# Side-chain edits in a nanobody against an OmpR/PhoB-type domain

The target is an OmpR/PhoB-type domain-containing protein from Sphingobium sp.

Target sequence: MPLKVQRGRLMVMSEPWRTFWDGREIPLFGRMESRYLSLLLRFGEVGLGAFEMLLGEDTSARAVPVHMSRLRKALIGKPVKIENIHGWGYRLKMEDNP

Starting nanobody, numbered sequentially along the chain: QVQLVESGGGSVQAGGSLRLSCAASGSTSSIYIMAWFRQAPGKGREGVAVIFDGTIYFDAVKGRFTISQDNAKNTLYLQMNSLKPEDTAMYYCAALAEDTSGLTGGLALPKIYWGQGTQVTVSS

Here is the predicted structure of the unmutated complex.
């Protein structure tokens, strides 16, 4: 099923995976970053297990922090942060002016 | 809460096929991702295939296994073709869904729900 998930000024669509800030498309590094962002948009706070669920059997260089680093790079300059919750997971925090 | 029940496991010769099913019940409207995992004796649990608005196949099964879903029946399937002895494992259905069991004045956090597993044995 195609999905569309929005939280604040960020929106992710699937089929194909596309990401938007204030309605303007922004590039992500790859499909895994789109999937990870969709989890953060849907739930706000997401435990490591959910991100790991999407990783392949081949463990070479496919760690959750690598994908989070790529997501953070794609969001540079926007008032939004991906925060590490040590030992548990990640959360998305909108830093928009009320 | 989500409950998952697997079926369709069994014994088969190498080169054969099996079809696994997973019936989801309970709070199924909160399911965001469904997947198959497996665990062989002496090994850790590993992913097999994921449905997340499109499919993810782990390298060991690409081209041989097909994951599919019947939304009307809340049922996940795994068609397993060209089976190899290395595919011998307990196969688990998994779902990422909201954890409503501890919800108190806050957001429902995601939780992974697991079935009991169904054994697949492939002999050479």
């Amino acid at each position: 099923m195609p999905l569309k998930v929005q939280r604040g000024r960020l929106m992710v669509m699937s089929e194909p995976w596309r990401t938007f800030w204030d309605g303007r498309e922004i590039p992500l590094f790859g499909r895994m970053e789109s999937r990870y962002l969709s989890l953060l948009l849907r739930f706000g706070e997401v435990g490591l297990g959910a991100f790991e669920m999407l990783l392949g059997e081949d463990t070479s260089a496919r760690a959750v922090p690598v994908h989070m680093s790529r997501l953070r790079k794609a969001l540079i300059g926007k008032p939004v942060k991906i925060e590490n919750i040590h030992g548990w997971g990640y959360r998305l925090k909108m830093e928009d002016n009320p | 809460q989500v409950q998952l029940v697997e079926s369709g496991g069994g014994s088969v010769q190498a080169g054969g096929s099996l079809r696994l099913s997973c019936a989801a019940s309970g709070s199924t409207s909160s399911i965001y991702i469904m997947a198959w995992f497996r665990q062989a004796p002496g090994k850790g649990r590993e992913g097999v295939a994921v449905i997340f608005d499109g499919t993810i196949y782990f390298d060991a099964v690409k081209g041989r296994f097909t994951i599919s879903q019947d939304n009307a029946k809340n049922t996940l399937y795994l068609q397993m073709n060209s089976l190899k002895p290395e595919d011998t494992a307990m196969y688990y259905c998994a779902a990422l869904a909201e954890d409503t069991s501890g919800l108190t004045g806050g957001l429902a956090l995601p939780k992974i729900y697991w079935g009991q597993g169904t054994q697949v044995t492939v002999s050479s």

All structures and outcomes here are computed predictions, untested by experiment.

## 1. Positions 59 and 96

With glycine in place of Asp59 (CDR2) and isoleucine in place of Leu96 (CDR3), the modelled interface deteriorates sharply. Neither residue at 59 holds a steady target contact. Leu96 rests on target Ala50, and isoleucine adds Gly49 and Met53, but the pose shifts and hydrogen bonds to target Ser14 and the Ser38 backbone disappear. Blame cannot be divided between the edits, and the starting design remains the incumbent.

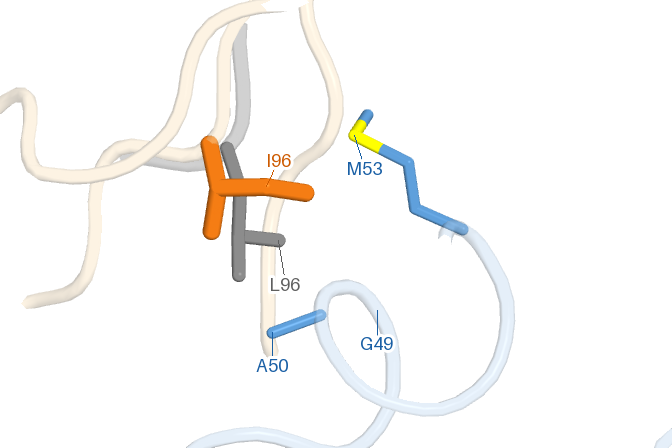
Isoleucine (orange) in place of Leu96 (gray, overlaid on the new pose), with target Gly49, Ala50 and Met53 (blue). The close-ups each come from a single predicted structure, whose polar contacts are dashed; the text counts only contacts that most of the models share.

## 2. Position 32

Glutamate in place of Tyr32 (CDR1) is predicted to be strongly deleterious. The tyrosine hydrogen-bonds to target Ser38 and lies against Leu39, Arg42 and Phe43. Glutamate forms a salt bridge with Arg42 but loses Ser38 and Leu39, suggesting that a charge pair cannot replace the ring's coverage.

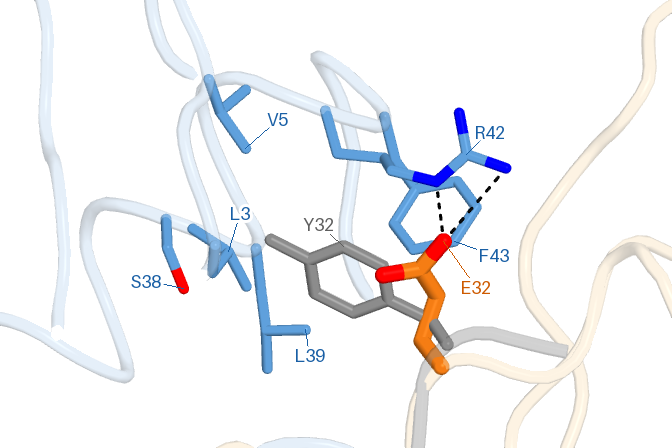
Glutamate in place of Tyr32, with target Ser38, Leu39, Arg42 and Phe43.

## 3. Position 96

Tryptophan in place of Leu96 comes out far behind in the prediction. The mutant has no reliable pose, so its contacts cannot be read. The indole may be too large for leucine's space against target Ala50.

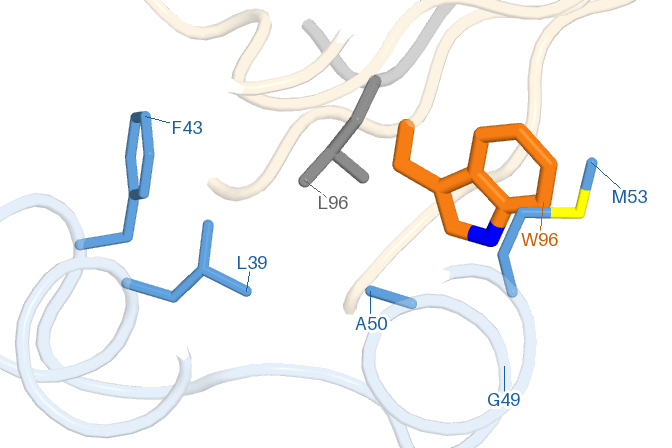
Tryptophan in place of Leu96, with target Leu39, Phe43, Ala50 and Met53.

## 4. Position 96

Phenylalanine in place of Leu96 is expected to hurt badly. Again the pose is uncertain. Even a single rigid ring may fit poorly beside target Ala50, despite being hydrophobic like leucine.

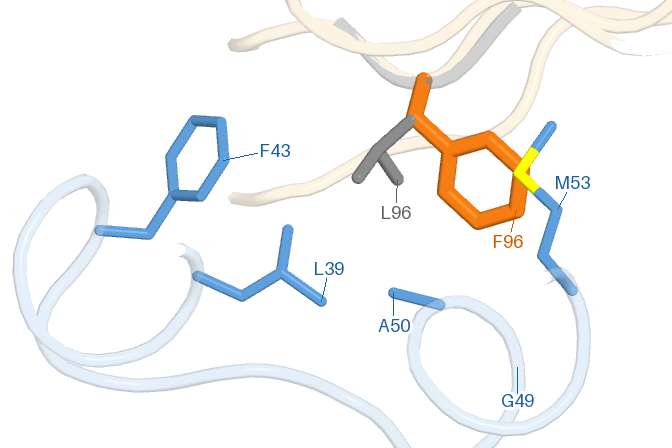
Phenylalanine in place of Leu96, overlaid on the earlier pose, with target Phe43, Ala50 and Met53.

## 5. Position 55

Proline in place of Thr55 (CDR2) is predicted to be beneficial, and this mutant becomes the incumbent. Threonine only grazes target Arg35, and proline has no steady contact, so the gain probably comes from constraining the loop. Binder Asp53 leaves target Ser14 and the like-charged Glu15 for a salt bridge with Arg35. Binder Tyr32 and Val50 gain target Leu3 and Met53, respectively.

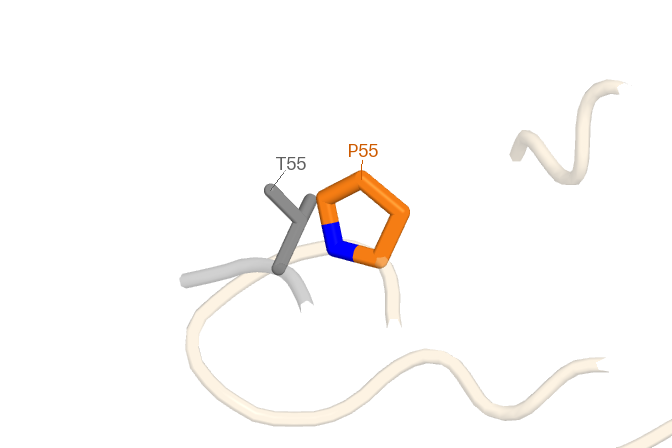
Proline in place of Thr55, with no target residue near enough to draw.

## 6. Position 55

Isoleucine in place of Pro55 falls behind in the prediction. It makes no steady target contact either, but the pose shifts, and the new salt bridge to target Arg35 and the binder's Val50 contact with target Met53 are lost. This suggests that proline contributes backbone shape rather than hydrophobic surface.

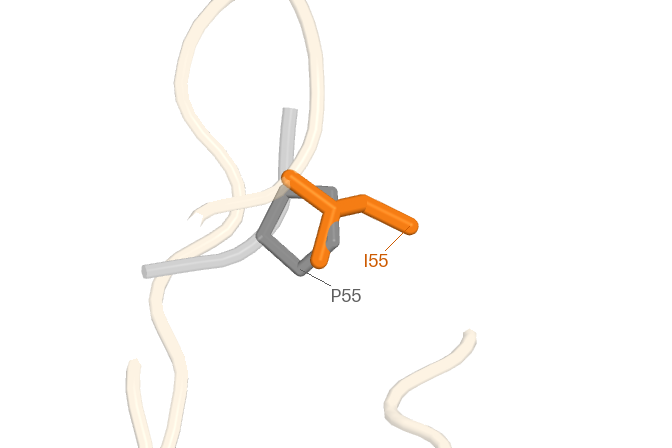
Isoleucine in place of Pro55, with no target residue close enough to show.

## 7. Position 109

Arginine in place of Leu109 (CDR3) is expected to enhance affinity. Leucine scarcely reaches target Phe43, whereas arginine lies against Trp88 and forms a salt bridge with Glu45. A long, cationic side chain plausibly suits this pairing of an acid and an aromatic ring. Arg109 joins Pro55 in the incumbent.

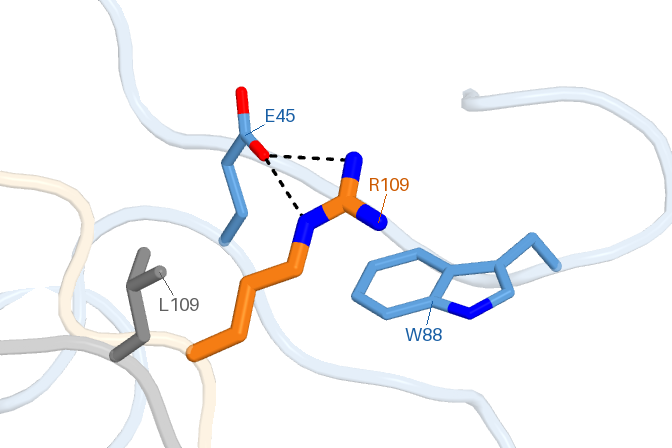
Arginine in place of Leu109, with target Glu45 and Trp88.

## 8. Position 32

With asparagine in place of Tyr32, the modelled interface deteriorates. Tyrosine spans target Leu3, Ser38, Leu39, Arg42 and Phe43, while asparagine keeps only Phe43. Like glutamate, it seems too small and polar to cover this partly hydrophobic patch.

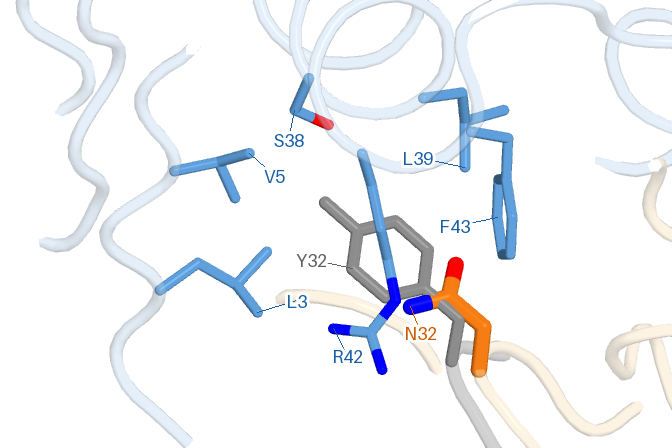
Asparagine in place of Tyr32, with target Leu3, Ser38, Leu39, Arg42 and Phe43.

## 9. Positions 57 and 112

Histidine in place of Tyr57 (CDR2), together with tyrosine in place of Ile112 (CDR3), is expected to reduce affinity greatly. Position 57 loses its faint touch on target Gly56 and Glu57. Tyr112 hydrogen-bonds to the backbone of target Gly47 and Ala50 but gives up isoleucine's contact with Met53, and binder Tyr32 leaves target Ser38. The new bonds apparently fail to compensate, though either edit could be responsible.

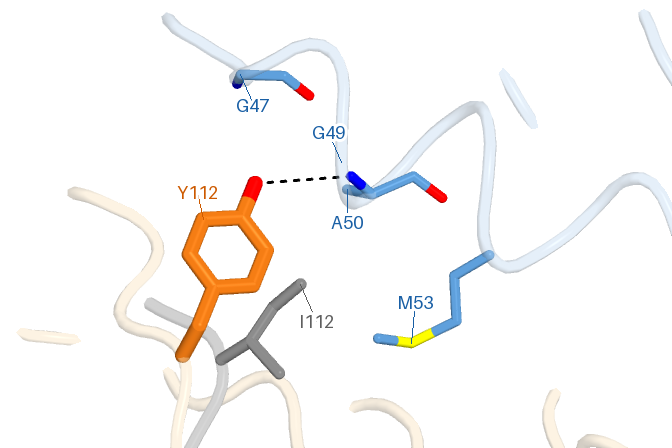
Tyrosine in place of Ile112, with target Gly47, Gly49, Ala50 and Met53.

## 10. Position 96

Isoleucine in place of Leu96, this time alone, is expected to hurt. It keeps target Ala50 and adds Met53, but binder Ile33 loses its own contact with that methionine. Since the isomers are equal in size, branching next to the backbone is the likely problem.

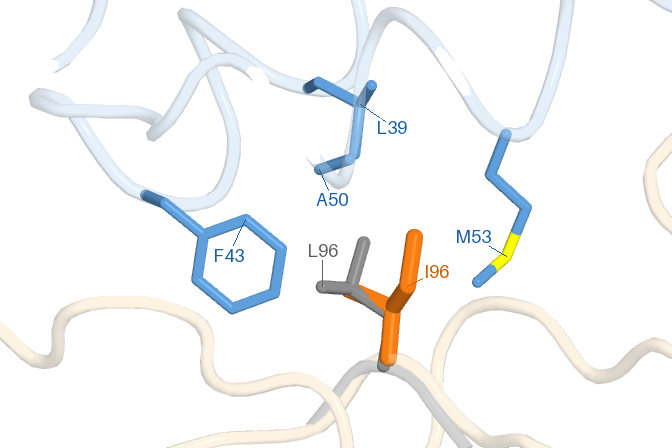
Isoleucine in place of Leu96, with target Phe43, Ala50 and Met53.

## 11. Positions 53 and 58

Lysine in place of Asp53 and tyrosine in place of Phe58, both in CDR2, are predicted to be neutral together. Lysine gives up aspartate's salt bridge to target Arg35 and hydrogen bond to Trp17, bonding instead to the Met1 backbone. Tyr58 keeps target Gly56 and Thr59, adding Leu55 and a hydrogen bond to the Glu52 backbone. Binder Tyr32 loses target Ser38. Gains and losses seem to cancel, and the incumbent stays.

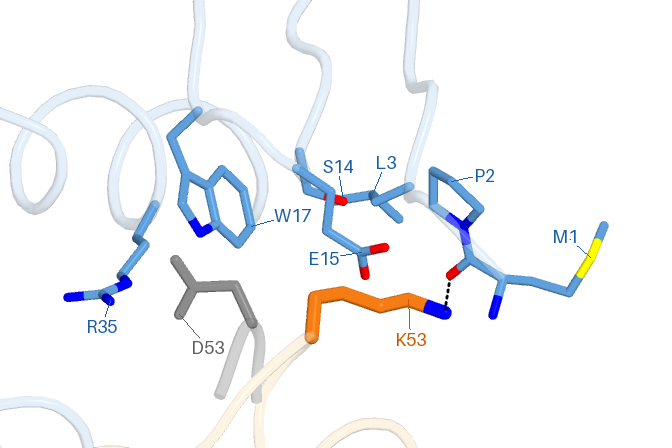
Lysine in place of Asp53, with target Met1, Ser14, Trp17 and Arg35.

## 12. Positions 53 and 59

The mutant with glycine in place of Asp53 and tyrosine in place of Asp59 comes out ahead in the prediction. Gly53 trades the links to target Arg35 and Trp17 for a backbone hydrogen bond to Ser14. Asp59 sits near target Glu57, a probable repulsion, whereas tyrosine rests on target Asp58 and Thr59 and bonds backbone to backbone with Gly56. Binder Tyr32 loses its hydrogen bonds to target Ser38, so these appear dispensable. Both edits enter the incumbent, their separate contributions unknown.

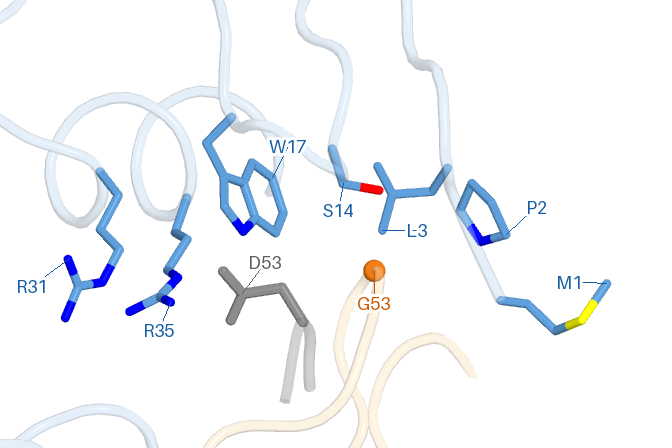
Glycine in place of Asp53, with target Ser14, Trp17 and Arg35.

## 13. Positions 53 and 58

Leucine in place of Gly53, with asparagine in place of Phe58, is predicted to be deleterious. Leucine meets target Leu3 and Trp17 but forfeits the Ser14 hydrogen bond. Phenylalanine covers target Leu54, Leu55 and Gly56, while asparagine merely brushes Leu55 and Thr59. Lost nonpolar packing is a plausible cause, although neither edit is isolated.

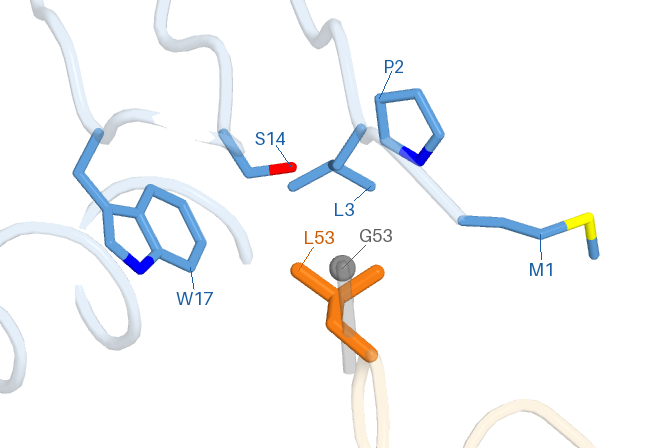
Leucine in place of Gly53, with target Leu3, Ser14 and Trp17.

## 14. Position 54

Serine in place of Gly54 (CDR2) is expected to reduce affinity. Both residues only skim the target around Glu15, yet the mutant loses the backbone hydrogen bonds from binder Gly53 to target Ser14 and from binder Tyr59 to target Gly56. Glycine may allow a loop conformation that serine disfavors.

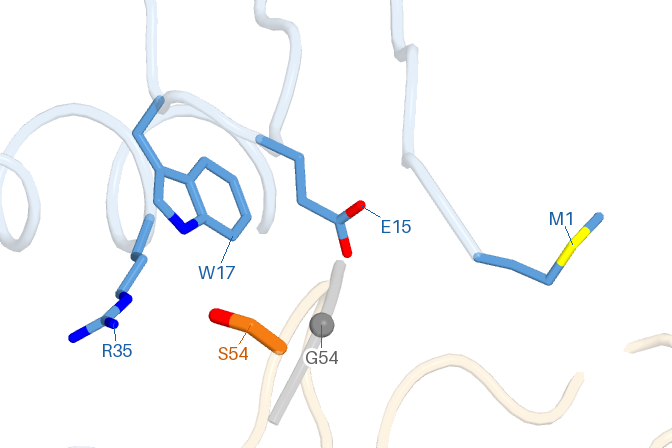
Serine in place of Gly54, with target Met1, Glu15, Trp17 and Arg35.

## 15. Position 96

Tyrosine in place of Leu96 lands far behind in the prediction. The ring keeps target Ala50 and exchanges Met53 for Leu39 and Phe43. Elsewhere, binder Tyr32 leaves target Leu3, and binder Tyr59 loses its bond to target Gly56. As with the other aromatics, bulk here probably disturbs the wider fit.

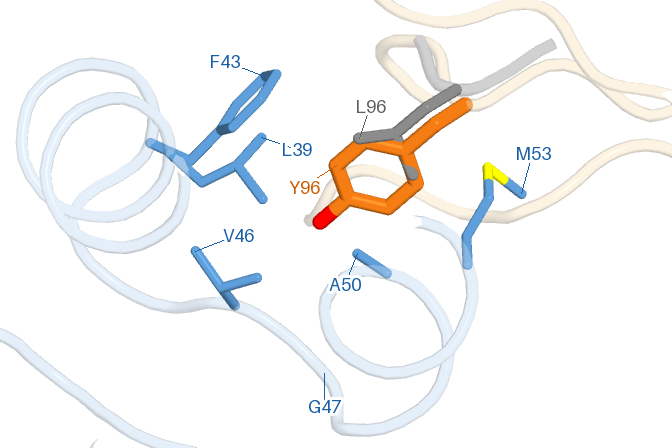
Tyrosine in place of Leu96, with target Leu39, Phe43, Ala50 and Met53.

## 16. Positions 59 and 109

With aspartate in place of Tyr59 and leucine in place of Arg109, both reversions, the modelled interface deteriorates. Aspartate loses the backbone bond to target Gly56 and the packing against target Asp58 and Thr59. Leucine still touches target Glu45, but without the salt bridge or Trp88. The result agrees with the earlier gain from arginine but does not isolate Tyr59.

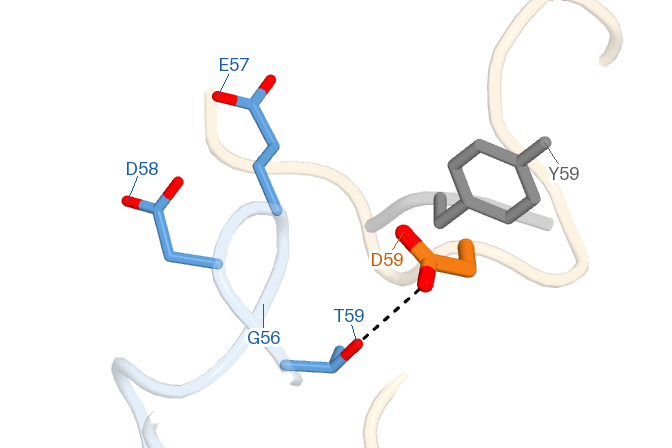
Aspartate in place of Tyr59, with target Gly56, Glu57, Asp58 and Thr59.

## The final design

The best design overall carries Gly53, Pro55, Tyr59 and Arg109. It comes out far ahead of the start in the prediction, with a confidently modelled interface.

Final sequence: QVQLVESGGGSVQAGGSLRLSCAASGSTSSIYIMAWFRQAPGKGREGVAVIFGGPIYFYAVKGRFTISQDNAKNTLYLQMNSLKPEDTAMYYCAALAEDTSGLTGGLARPKIYWGQGTQVTVSS

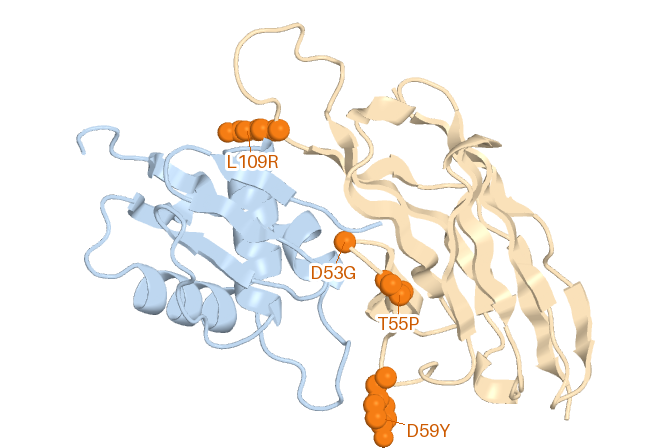
The final complex, with the target pale blue, the binder pale orange and the side chains that differ from the start as orange spheres.

## What this target wants

The predictions favor nonpolar coverage of the target's helices. Binder Tyr32 supplies a large ring over target Leu39, Arg42 and Phe43, while binder Phe52 and Phe58 meet target Leu54. Against target Ala50 and Met53, position 96 does best with leucine, and binder Phe37 and Ile112 also contact that methionine.

Complementary charges accompany this packing: binder Arg109 pairs with target Glu45 beside Trp88, and binder Glu98, never varied, with target Arg42. In CDR2, the predictions favor glycine at 54 and proline at 55, probably for loop shape. They also favor Gly53 and Tyr59 as a pair, bonding through their backbones to target Ser14 and Gly56.

They disfavor aromatics or isoleucine at binder position 96, smaller polar residues at 32 and, less certainly, an acid at 59 facing the target's acidic loop. A new hydrogen bond or salt bridge is not expected to help reliably when it costs existing packing.